Reading edits on a minibinder against a 3'-5' exonuclease

The target is a 3'-5' exonuclease from Caldalkalibacillus, and the binder is a 94-residue minibinder.

Target sequence: MFWKRKKLPFNFIQPVPLSTPLEQLSFAVVDTETTGLAVHRQDRLLELAAVIVQDNQVTDHIFHQRVNPGGQIPQPIQKLTGIKPEDVHGAPDAVTAIERFFQFLNRFEGAGWAGFHLSFDLTVLKQELKRKRYAFDRPPSLELVHLVRLFNPSASLKSLEELAQNWQVPCFKRHTAVGDALTSAYLLTRLIEHCLNRGICTWGDLIQALEQKQEQFA

Starting binder sequence, the first working design: SKPMTSEELQALAQSISEVVASGKGIPGMIARMRKLLEEERIAPERSEDRELMKKMLALMEEAAAQSGPENIKLSPEAKEKISALAIKMHYRNK

Folding the sequences together gives this model.
């Protein structure tokens, strides 16, 4: 019976004063692909990507790692993602891939992670680390759907591709971790610009606006 | 009643997959899916998501009829089919 778990270290998250201007914030925009949705059971990480956004600009600092899931990739997932068994046969296992991701993050500093339906991706990472007895504390996170909803209440009914079209940002190859992370990164920068145009100017302003909308969820 | 959001449909797809994989909570999931359909919680423009949910529900209900409600067992083929439908619903909404 045990309960002590090690943590893989990373230093990306820095305290951000509430007065910090939104355009000075940095985020790691994260996306994953998996063998399926039952990530607490048999389904495993296949691909992990992150794009660094600094000072509200999508940078060329991109992490990308294909992951050996240690098992089969169902045909629907192969068709959807384009990831075949031979693409992951020589790839590292999940914990090694996550460790490389955290080493990448250590090169940068940011307010948090961001992404589209990011909670699923955080759950995937938590479960992979838990399988090997590592703890994972969820970082401060910015959910892009919540950010879009500040300006468009029907945004919760839209896919990432539809939002990219609506907000006139590039839509990269869907259902690849890099493509979706890039699309999400450009969406984030456009949403931050829109926040600034509407008088939501600081980290504190944004947090307050999101909390008010969140009451409509609960 | 308010239509389900894409977040809620994604979360439901994940929950269905977890229930199917574990074999635990099938009666509760059947009840939940029935209620969502009866309350028309899937927006009219999401007719494909509604049909995916109906197909998954039908497969679970078939297993319940064959196994009895207290001890519902899904065959490997049913698990695979439900999981594929859940994946499709999830990715339509991601």
């Amino acid at each position: 019976m045990f309960w002590k778990r090690k943590k893989l270290p990373f230093n990306f998250i820095q305290p951000v004063p509430l007065s910090t201007p939104l355009e000075q914030l940095s985020f790691a925009v994260v996306d994953t692909e998996t063998t399926g949705l039952a990530v607490h059971r048999q389904d495993r990480l296949l691909e992990l990507a992150a794009v660094i956004v600094q000072d509200n600009q999508v940078t060329d600092h991109i992490f990308h790692q294909r992951v050996n899931p240690g098992g089969q990739i169902p045909q629907p997932i192969q068709k959807l993602t384009g990831i075949k068994p031979e693409d992951v046969h020589g790839a590292p296992d999940a914990v090694t891939a996550i460790e490389r991701f955290f080493q990448f993050l250590n090169r940068f500093e940011g307010a948090g992670w961001a992404g589209f339906h990011l909670s699923f991706d955080l759950t995937v990472l938590k479960q992979e680390l838990k399988r090997k007895r590592y703890a994972f504390d969820r970082p401060p996170s910015l959910e892009l759907v919540h950010l879009v909803r500040l300006f468009n209440p029907s945004a919760s009914l839209k896919s990432l591709e539809e939002l990219a079209q609506n907000w006139q940002v590039p839509c990269f190859k869907r259902h690849t971790a890099v493509g979706d992370a890039l699309t999400s990164a450009y969406l984030l920068t456009r949403l931050i610009e829109h926040c600034l145009n509407r008088g939501i100017c600081t980290w504190g302003d944004l947090i307050q606006a999101l909390e008010q909308k969140q009451e409509q969820f609960a | 009643s308010k239509p389900m959001t894409s977040e809620e449909l994604q979360a439901l797809a994940q929950s269905i997959s977890e229930v199917v994989a574990s074999g635990k909570g099938i009666p509760g999931m059947i009840a939940r899916m029935r209620k969502l359909l009866e309350e028309e919680r899937i927006a009219p423009e999401r007719s494909e998501d509604r049909e995916l949910m109906k197909k998954m529900l039908a497969l679970m209900e078939e297993a319940a009829a064959q196994s009895g409600p207290e001890n519902i067992k899904l065959s490997p083929e049913a698990k695979e089919k439900i999981s594929a439908l859940a994946i499709k619903m999830h990715y339509r909404n991601k």

Every structure and every outcome below is computed: the verdicts reflect predicted interface quality, and no experiment stands behind them.

The first candidate carries one edit, E18R. In the working design, E18 sits on the binder's helix 1 and reaches a target loop, where it packs against A38 and H40 and its side chain hydrogen-bonds to H40 and to the backbone of V39 and H40. What happens when this acid becomes a longer, positively charged arginine?

Result: the edit is predicted to diminish binding, so E18 stays. R18 has no reliably predicted position, and none of the old contacts can be counted on. A likely reason is charge: the target's loop continues into R41, a poor neighbor for a second positive group.

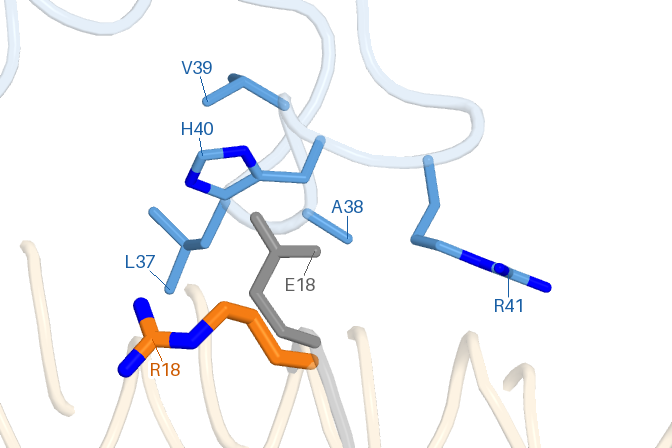
Close-up of E18R, with the old side chain gray, the new one orange and target residues L37, A38, V39, H40 and R41 blue. Here and below, any dashes link polar atoms that lie close in one sampled model; a bond that most other predictions lack is treated as absent in the text.

The next candidate is H90F. H90 lies on the binder's helix 4 and packs against the target's L37, a greasy loop residue. Does a phenylalanine suit this spot better or worse than the histidine?

Result: predicted affinity rises by a large margin, and F90 joins the working design. The new ring packs on L37 and also on the target's F120. Phenylalanine is less polar than histidine, which probably suits these two hydrophobic neighbors.

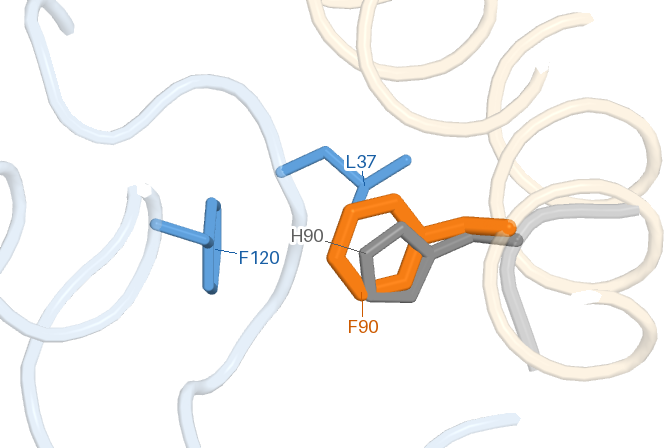
Close-up of H90F beside target residues L37 and F120.

Now three edits arrive together: E18W + Y91K + K94I. E18 holds the loop contacts described above. Y91, on helix 4, packs on the target's L80 and H175. K94, at the binder's end, forms salt bridges with D31 and D121, packs on F116 and H117, and makes backbone hydrogen bonds to L160 and R174. Can an indole, a lysine and an isoleucine take over these jobs?

Result: the candidate is predicted to bind far more weakly, and the working design is unchanged. None of the three new side chains settles into a dependable position. Isoleucine has no charge to offer D31 and D121, which may be part of the problem, but the trio can't be separated.

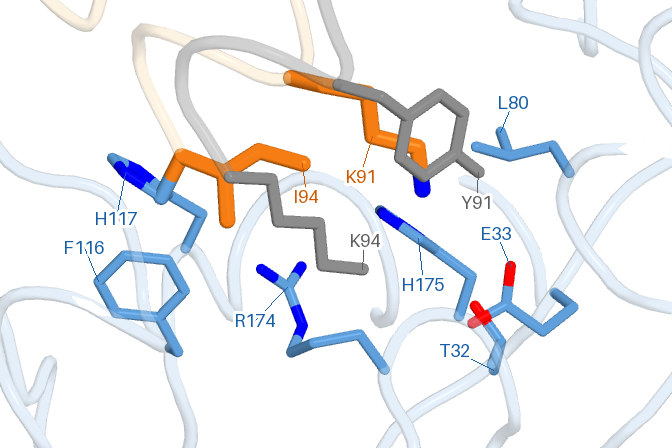
Close-up of Y91K and K94I with target residues T32, E33, L80, F116, H117, R174 and H175.

Another triple follows: T5K + E7H + A21H. T5, in the loop before helix 1, makes only slight contact with the target's S156. E7 hydrogen-bonds to H146 and forms a salt bridge with R149. A21 packs on R41. How does the interface respond to a lysine and two histidines here?

Result: predicted affinity falls sharply, and all three edits are dropped. K5 packs on F217 but lies near R149, which has the same charge. H7 keeps only faint contact with H117 and R149, while H21 packs on A38 and Q42 and hydrogen-bonds to Q42. Losing the acid that pairs with R149 is a plausible cause, though the blame can't be assigned to one edit.

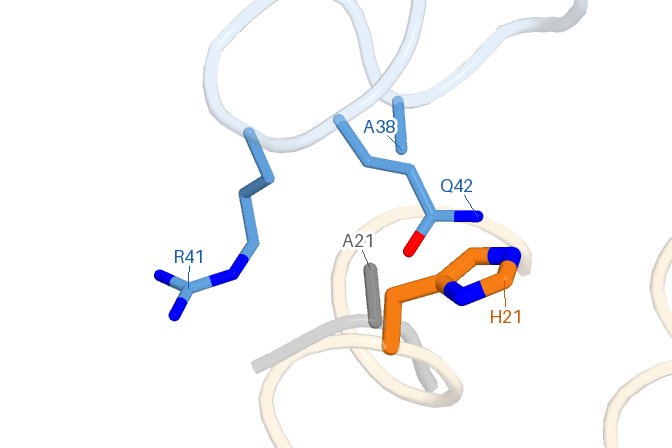
Close-up of A21H with target residues A38, R41 and Q42.

Next comes M4I + S6E + E18W. M4 only grazes the target's L157. S6, at the start of helix 1, bonds to S156 twice over: backbone to backbone, and from its side chain to the S156 backbone. E18 again holds the A38 to H40 loop. Would this set be an exchange worth making?

Result: the combination is predicted to be strongly deleterious, and the working design stands. The model can't place any of the three replacements with confidence. Tryptophan lacks the charge of E18, a possible contributor, but the result belongs to the set.

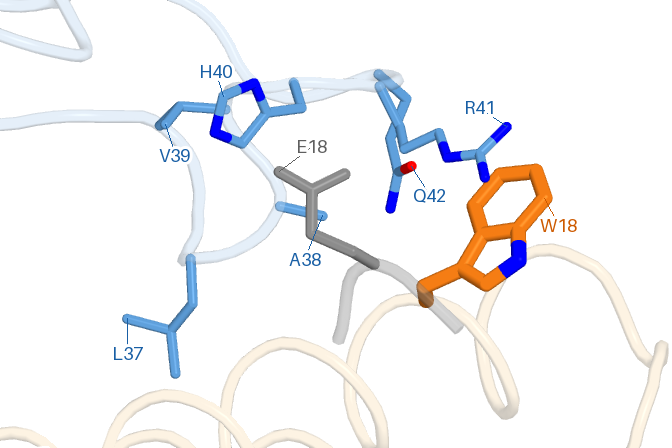
Close-up of E18W with target residues L37, A38, V39, H40, R41 and Q42.

The following candidate is E7H + Q14Y + E18D. E7 has its hydrogen bond to H146 and salt bridge with R149; Q14, further along helix 1, packs on L37 and F120; E18 grips the loop. Note that E18D keeps the negative charge on a shorter side chain. Is that enough, alongside the other two edits?

Result: predicted binding drops heavily, and nothing is carried forward. H7, Y14 and D18 all lack a trustworthy placement. Aspartate's shorter reach may matter, but with three edits at once that remains a guess.

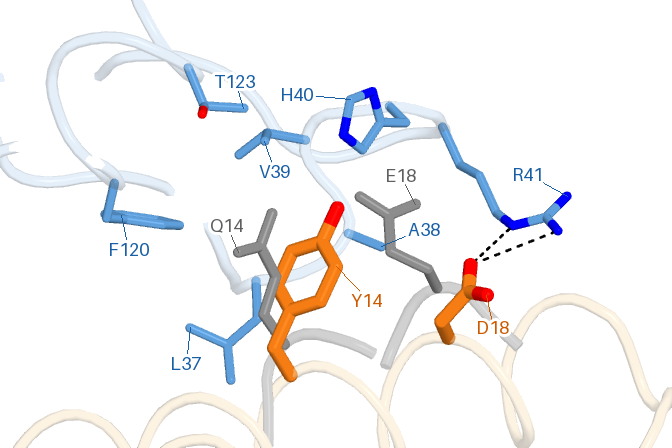
Close-up of Q14Y and E18D with target residues L37, A38, V39, H40, R41, F120 and T123.

S22Y is a single edit. S22 is on helix 1, where it packs on the target's R41. What does a large aromatic side chain do in place of a small serine?

Result: the edit is predicted to be neutral, so S22 is kept. Y22 still packs on R41 and gains no other contact, which fits the lack of change.

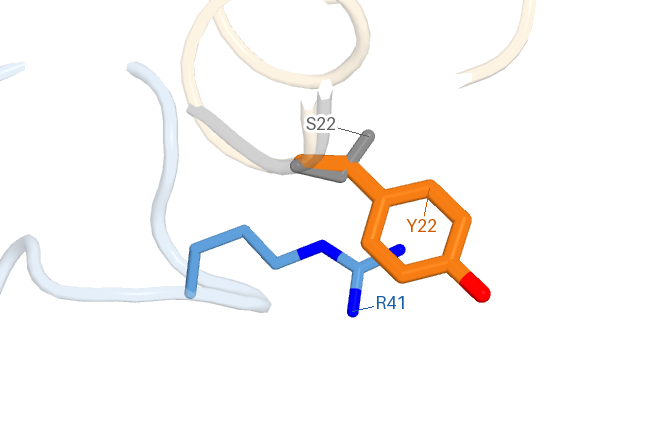
Close-up of S22Y beside target residue R41.

The same swap is now tried at the other end of the helix: S6Y. S6 makes its two hydrogen bonds to S156, one through its backbone and one through its side chain. Is tyrosine as easily accepted here?

Result: the candidate is predicted to bind more weakly, and S6 remains. Y6 packs on L157, but both bonds to S156 disappear, along with the backbone bonds from N93 to H117 and from K94 to L160. Tyrosine's bulk is a likely culprit in a place occupied by a small residue.

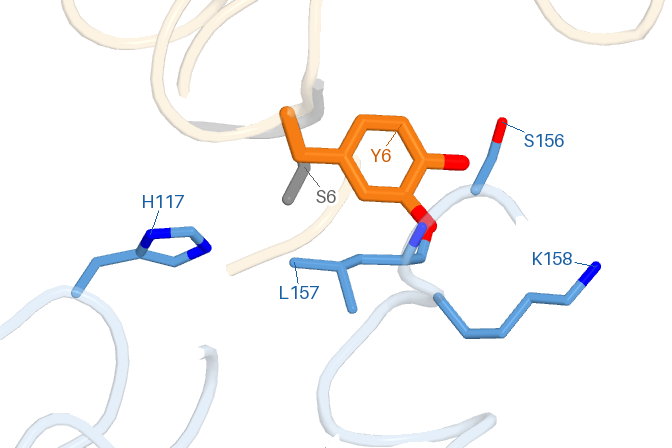
Close-up of S6Y with target residues H117, S156, L157 and K158.

The next set is S17A + L85K + F90H. S17 packs on L37 from helix 1. L85, on helix 4, has no steady contact with the target. F90 packs on L37 and F120, and this edit returns it to the original histidine. What do the three do together?

Result: predicted affinity falls a long way, and the working design keeps S17, L85 and F90. The listed contacts hardly move: A17 still packs on L37, K85 still touches nothing steadily, and H90 still packs on L37 and F120. The loss of a less polar ring at 90 agrees with the earlier gain from H90F, yet the other two edits may contribute.

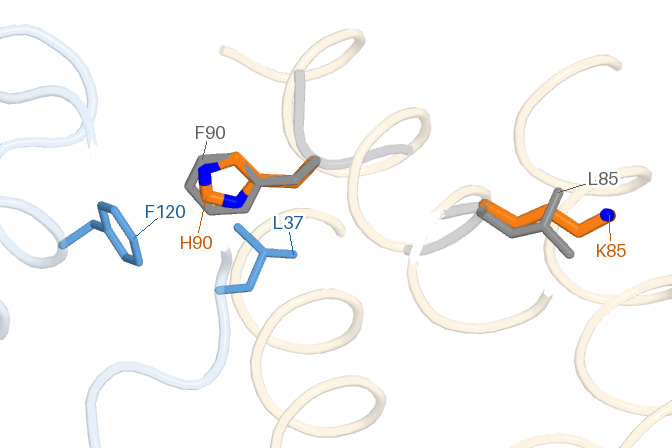
Close-up of L85K and F90H with target residues L37 and F120.

Then Q14M + E18Y + R46E. Q14 packs on L37 and F120, E18 bonds to the loop, and R46, in a binder loop, packs on L157 and hydrogen-bonds to its backbone through the side chain. Can the interface absorb changes at all three?

Result: the trio is predicted to diminish binding severely, and it is set aside. No new side chain has a position to rely on. Tyrosine at 18 gives up the negative charge, which may hurt, but no single edit can be held responsible.

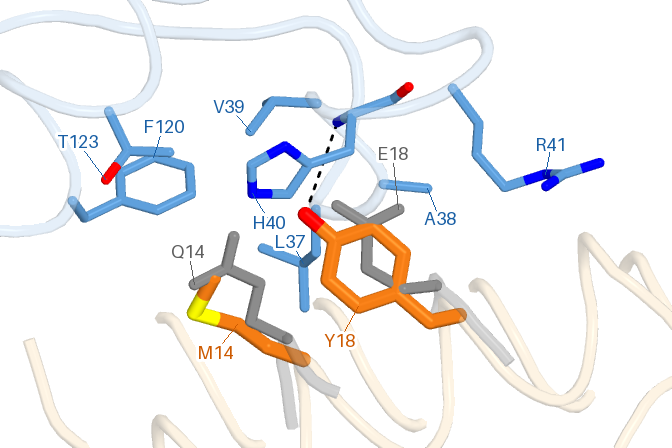
Close-up of Q14M and E18Y with target residues L37, A38, V39, H40, R41, F120 and T123.

N93Q is a modest edit, lengthening a side chain while keeping its amide. N93 is near the end of helix 4, and its backbone hydrogen-bonds to the target's H117. Does the extra length matter?

Result: the edit is predicted to boost binding, and Q93 enters the working design. The same backbone bond to H117 is there before and after, so the contacts don't explain the gain.

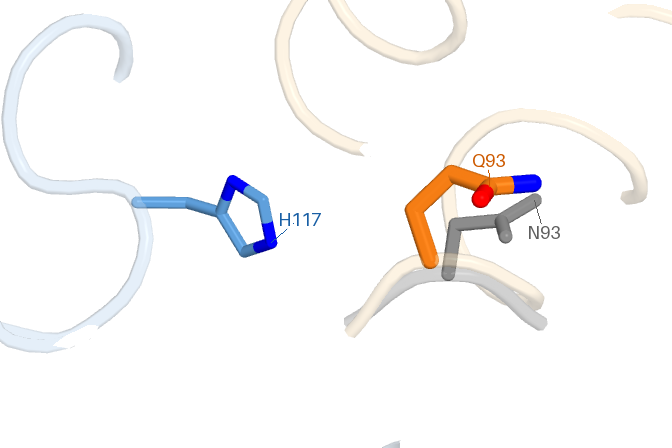
Close-up of N93Q beside target residue H117.

I42F exchanges one hydrophobic residue for a larger one in a binder loop. I42 has no steady contact with the target. Should an edit away from the interface register?

Result: predicted affinity is essentially unchanged, and I42 stays. F42 makes no steady contact either, in keeping with the flat outcome.

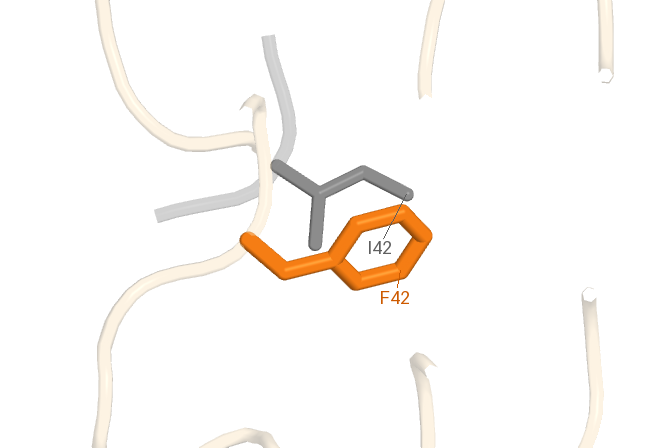
Close-up of I42F, with no target residue close enough to be drawn.

Three edits come next: Q10A + S22D + P27A. Q10, on helix 1, packs on and hydrogen-bonds to H117. S22 packs on R41. P27, on helix 2, has no steady target contact. One edit removes a polar side chain, one adds a charge, and one lies off the interface. What is the net effect?

Result: the candidate is predicted to bind more tightly, and all three edits are carried forward. D22 packs on R41 and adds a salt bridge to it, a sensible match of opposite charges. A10 retains only a trace of contact with H117, and A27 has none. Elsewhere, K94 trades its backbone bond with L160 for a side-chain bond to the backbone of F116. The new salt bridge may help, but the gain belongs to the group.

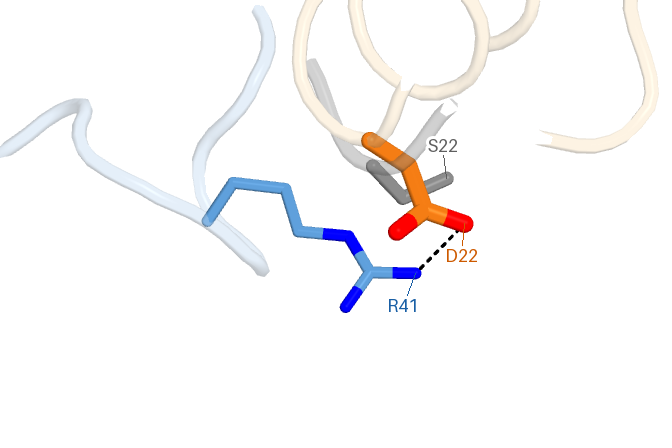
Close-up of S22D beside target residue R41.

Back to position 6 with S6H. In the current working design, S6 hydrogen-bonds through its side chain to the backbone of S156. Could histidine do more?

Result: predicted affinity falls steeply, and S6 is retained. Yet H6 gains contacts: it packs on S156, L157 and K158, bonds to the backbone of L157 and K158, and makes a backbone bond with S156. K94 loses its bond to F116. The added contacts don't account for the drop; a ring too bulky for this spot, as with tyrosine, is one possibility.

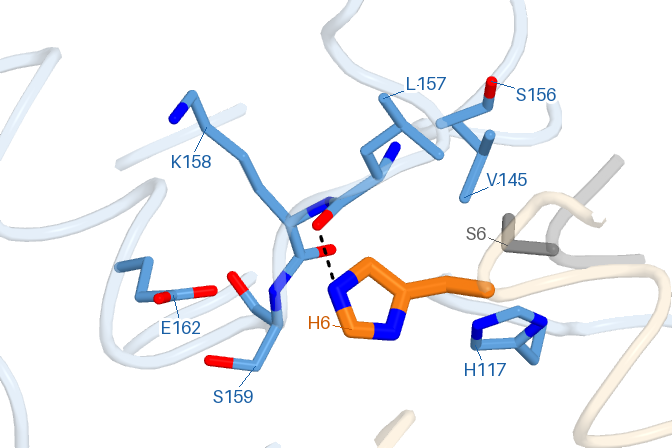
Close-up of S6H with target residues H117, V145, S156, L157, K158, S159 and E162.

Finally, S6T makes a much smaller change, adding one methyl group to the same S6. Is this closer relative accepted?

Result: the edit is predicted to make about no difference, and S6 stays. T6 packs on H117 and V145, while the bond to S156 is gone. Threonine's small size may explain why it is tolerated where the rings are not.

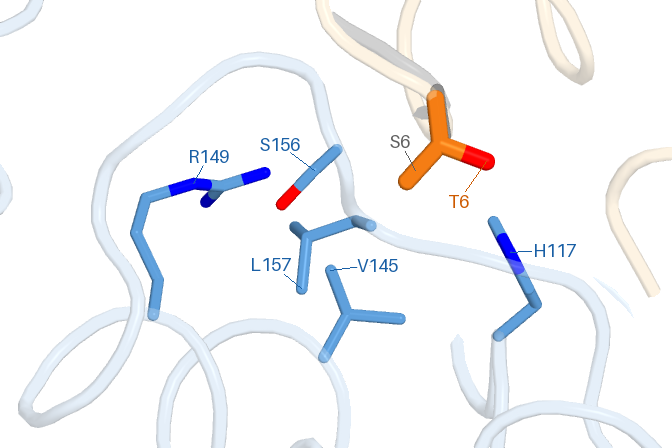
Close-up of S6T with target residues H117, V145, R149, S156 and L157.

The best design overall is therefore the start plus H90F + N93Q + Q10A + S22D + P27A, with a predicted affinity far above that of the starting design.

Final binder sequence: SKPMTSEELAALAQSISEVVADGKGIAGMIARMRKLLEEERIAPERSEDRELMKKMLALMEEAAAQSGPENIKLSPEAKEKISALAIKMFYRQK

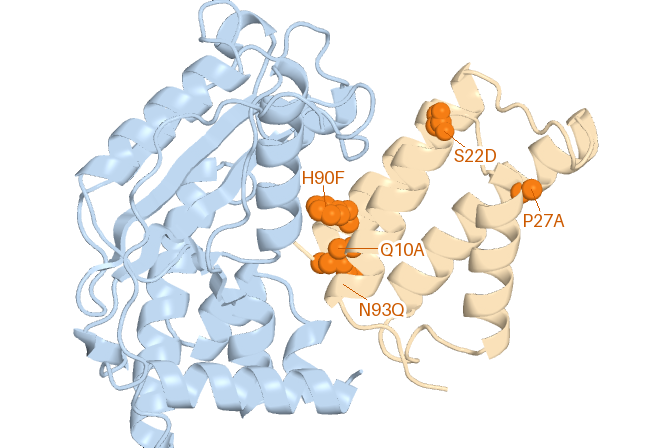
The whole final complex, target pale blue and binder pale orange, with the side chains that differ from the start (A10, D22, A27, F90 and Q93) as orange spheres.

What does this target want from a binder? The predictions favor an apolar aromatic at position 90, against the target's L37 and F120; this is the clearest lesson, since H90F was tested alone. They also favor keeping glutamate at 18, facing the A38 to H40 loop. Arginine lowers the prediction by itself, while tryptophan, tyrosine and aspartate appear only in losing combinations.

Position 6 calls for a small side chain: serine and threonine score alike, and tyrosine and histidine do worse. Near R41, position 22 tolerates serine or tyrosine, and aspartate offers a salt bridge, though its benefit was never isolated. Glutamine at 93 is favored for reasons the contacts don't show.

Other positions deserve caution rather than rules. E7 pairs with H146 and R149, Q14 packs on L37 and F120, R46 holds L157, Y91 packs on L80 and H175, and K94 pairs with D31 and D121. Replacing any of these occurred only within losing groups, so keeping an acid at 7 and a positive charge at 94 is sensible but unproven. Above all, avoid placing positive charge near R41 or R149, avoid bulky rings at position 6, and don't assume that more contacts mean a better predicted interface.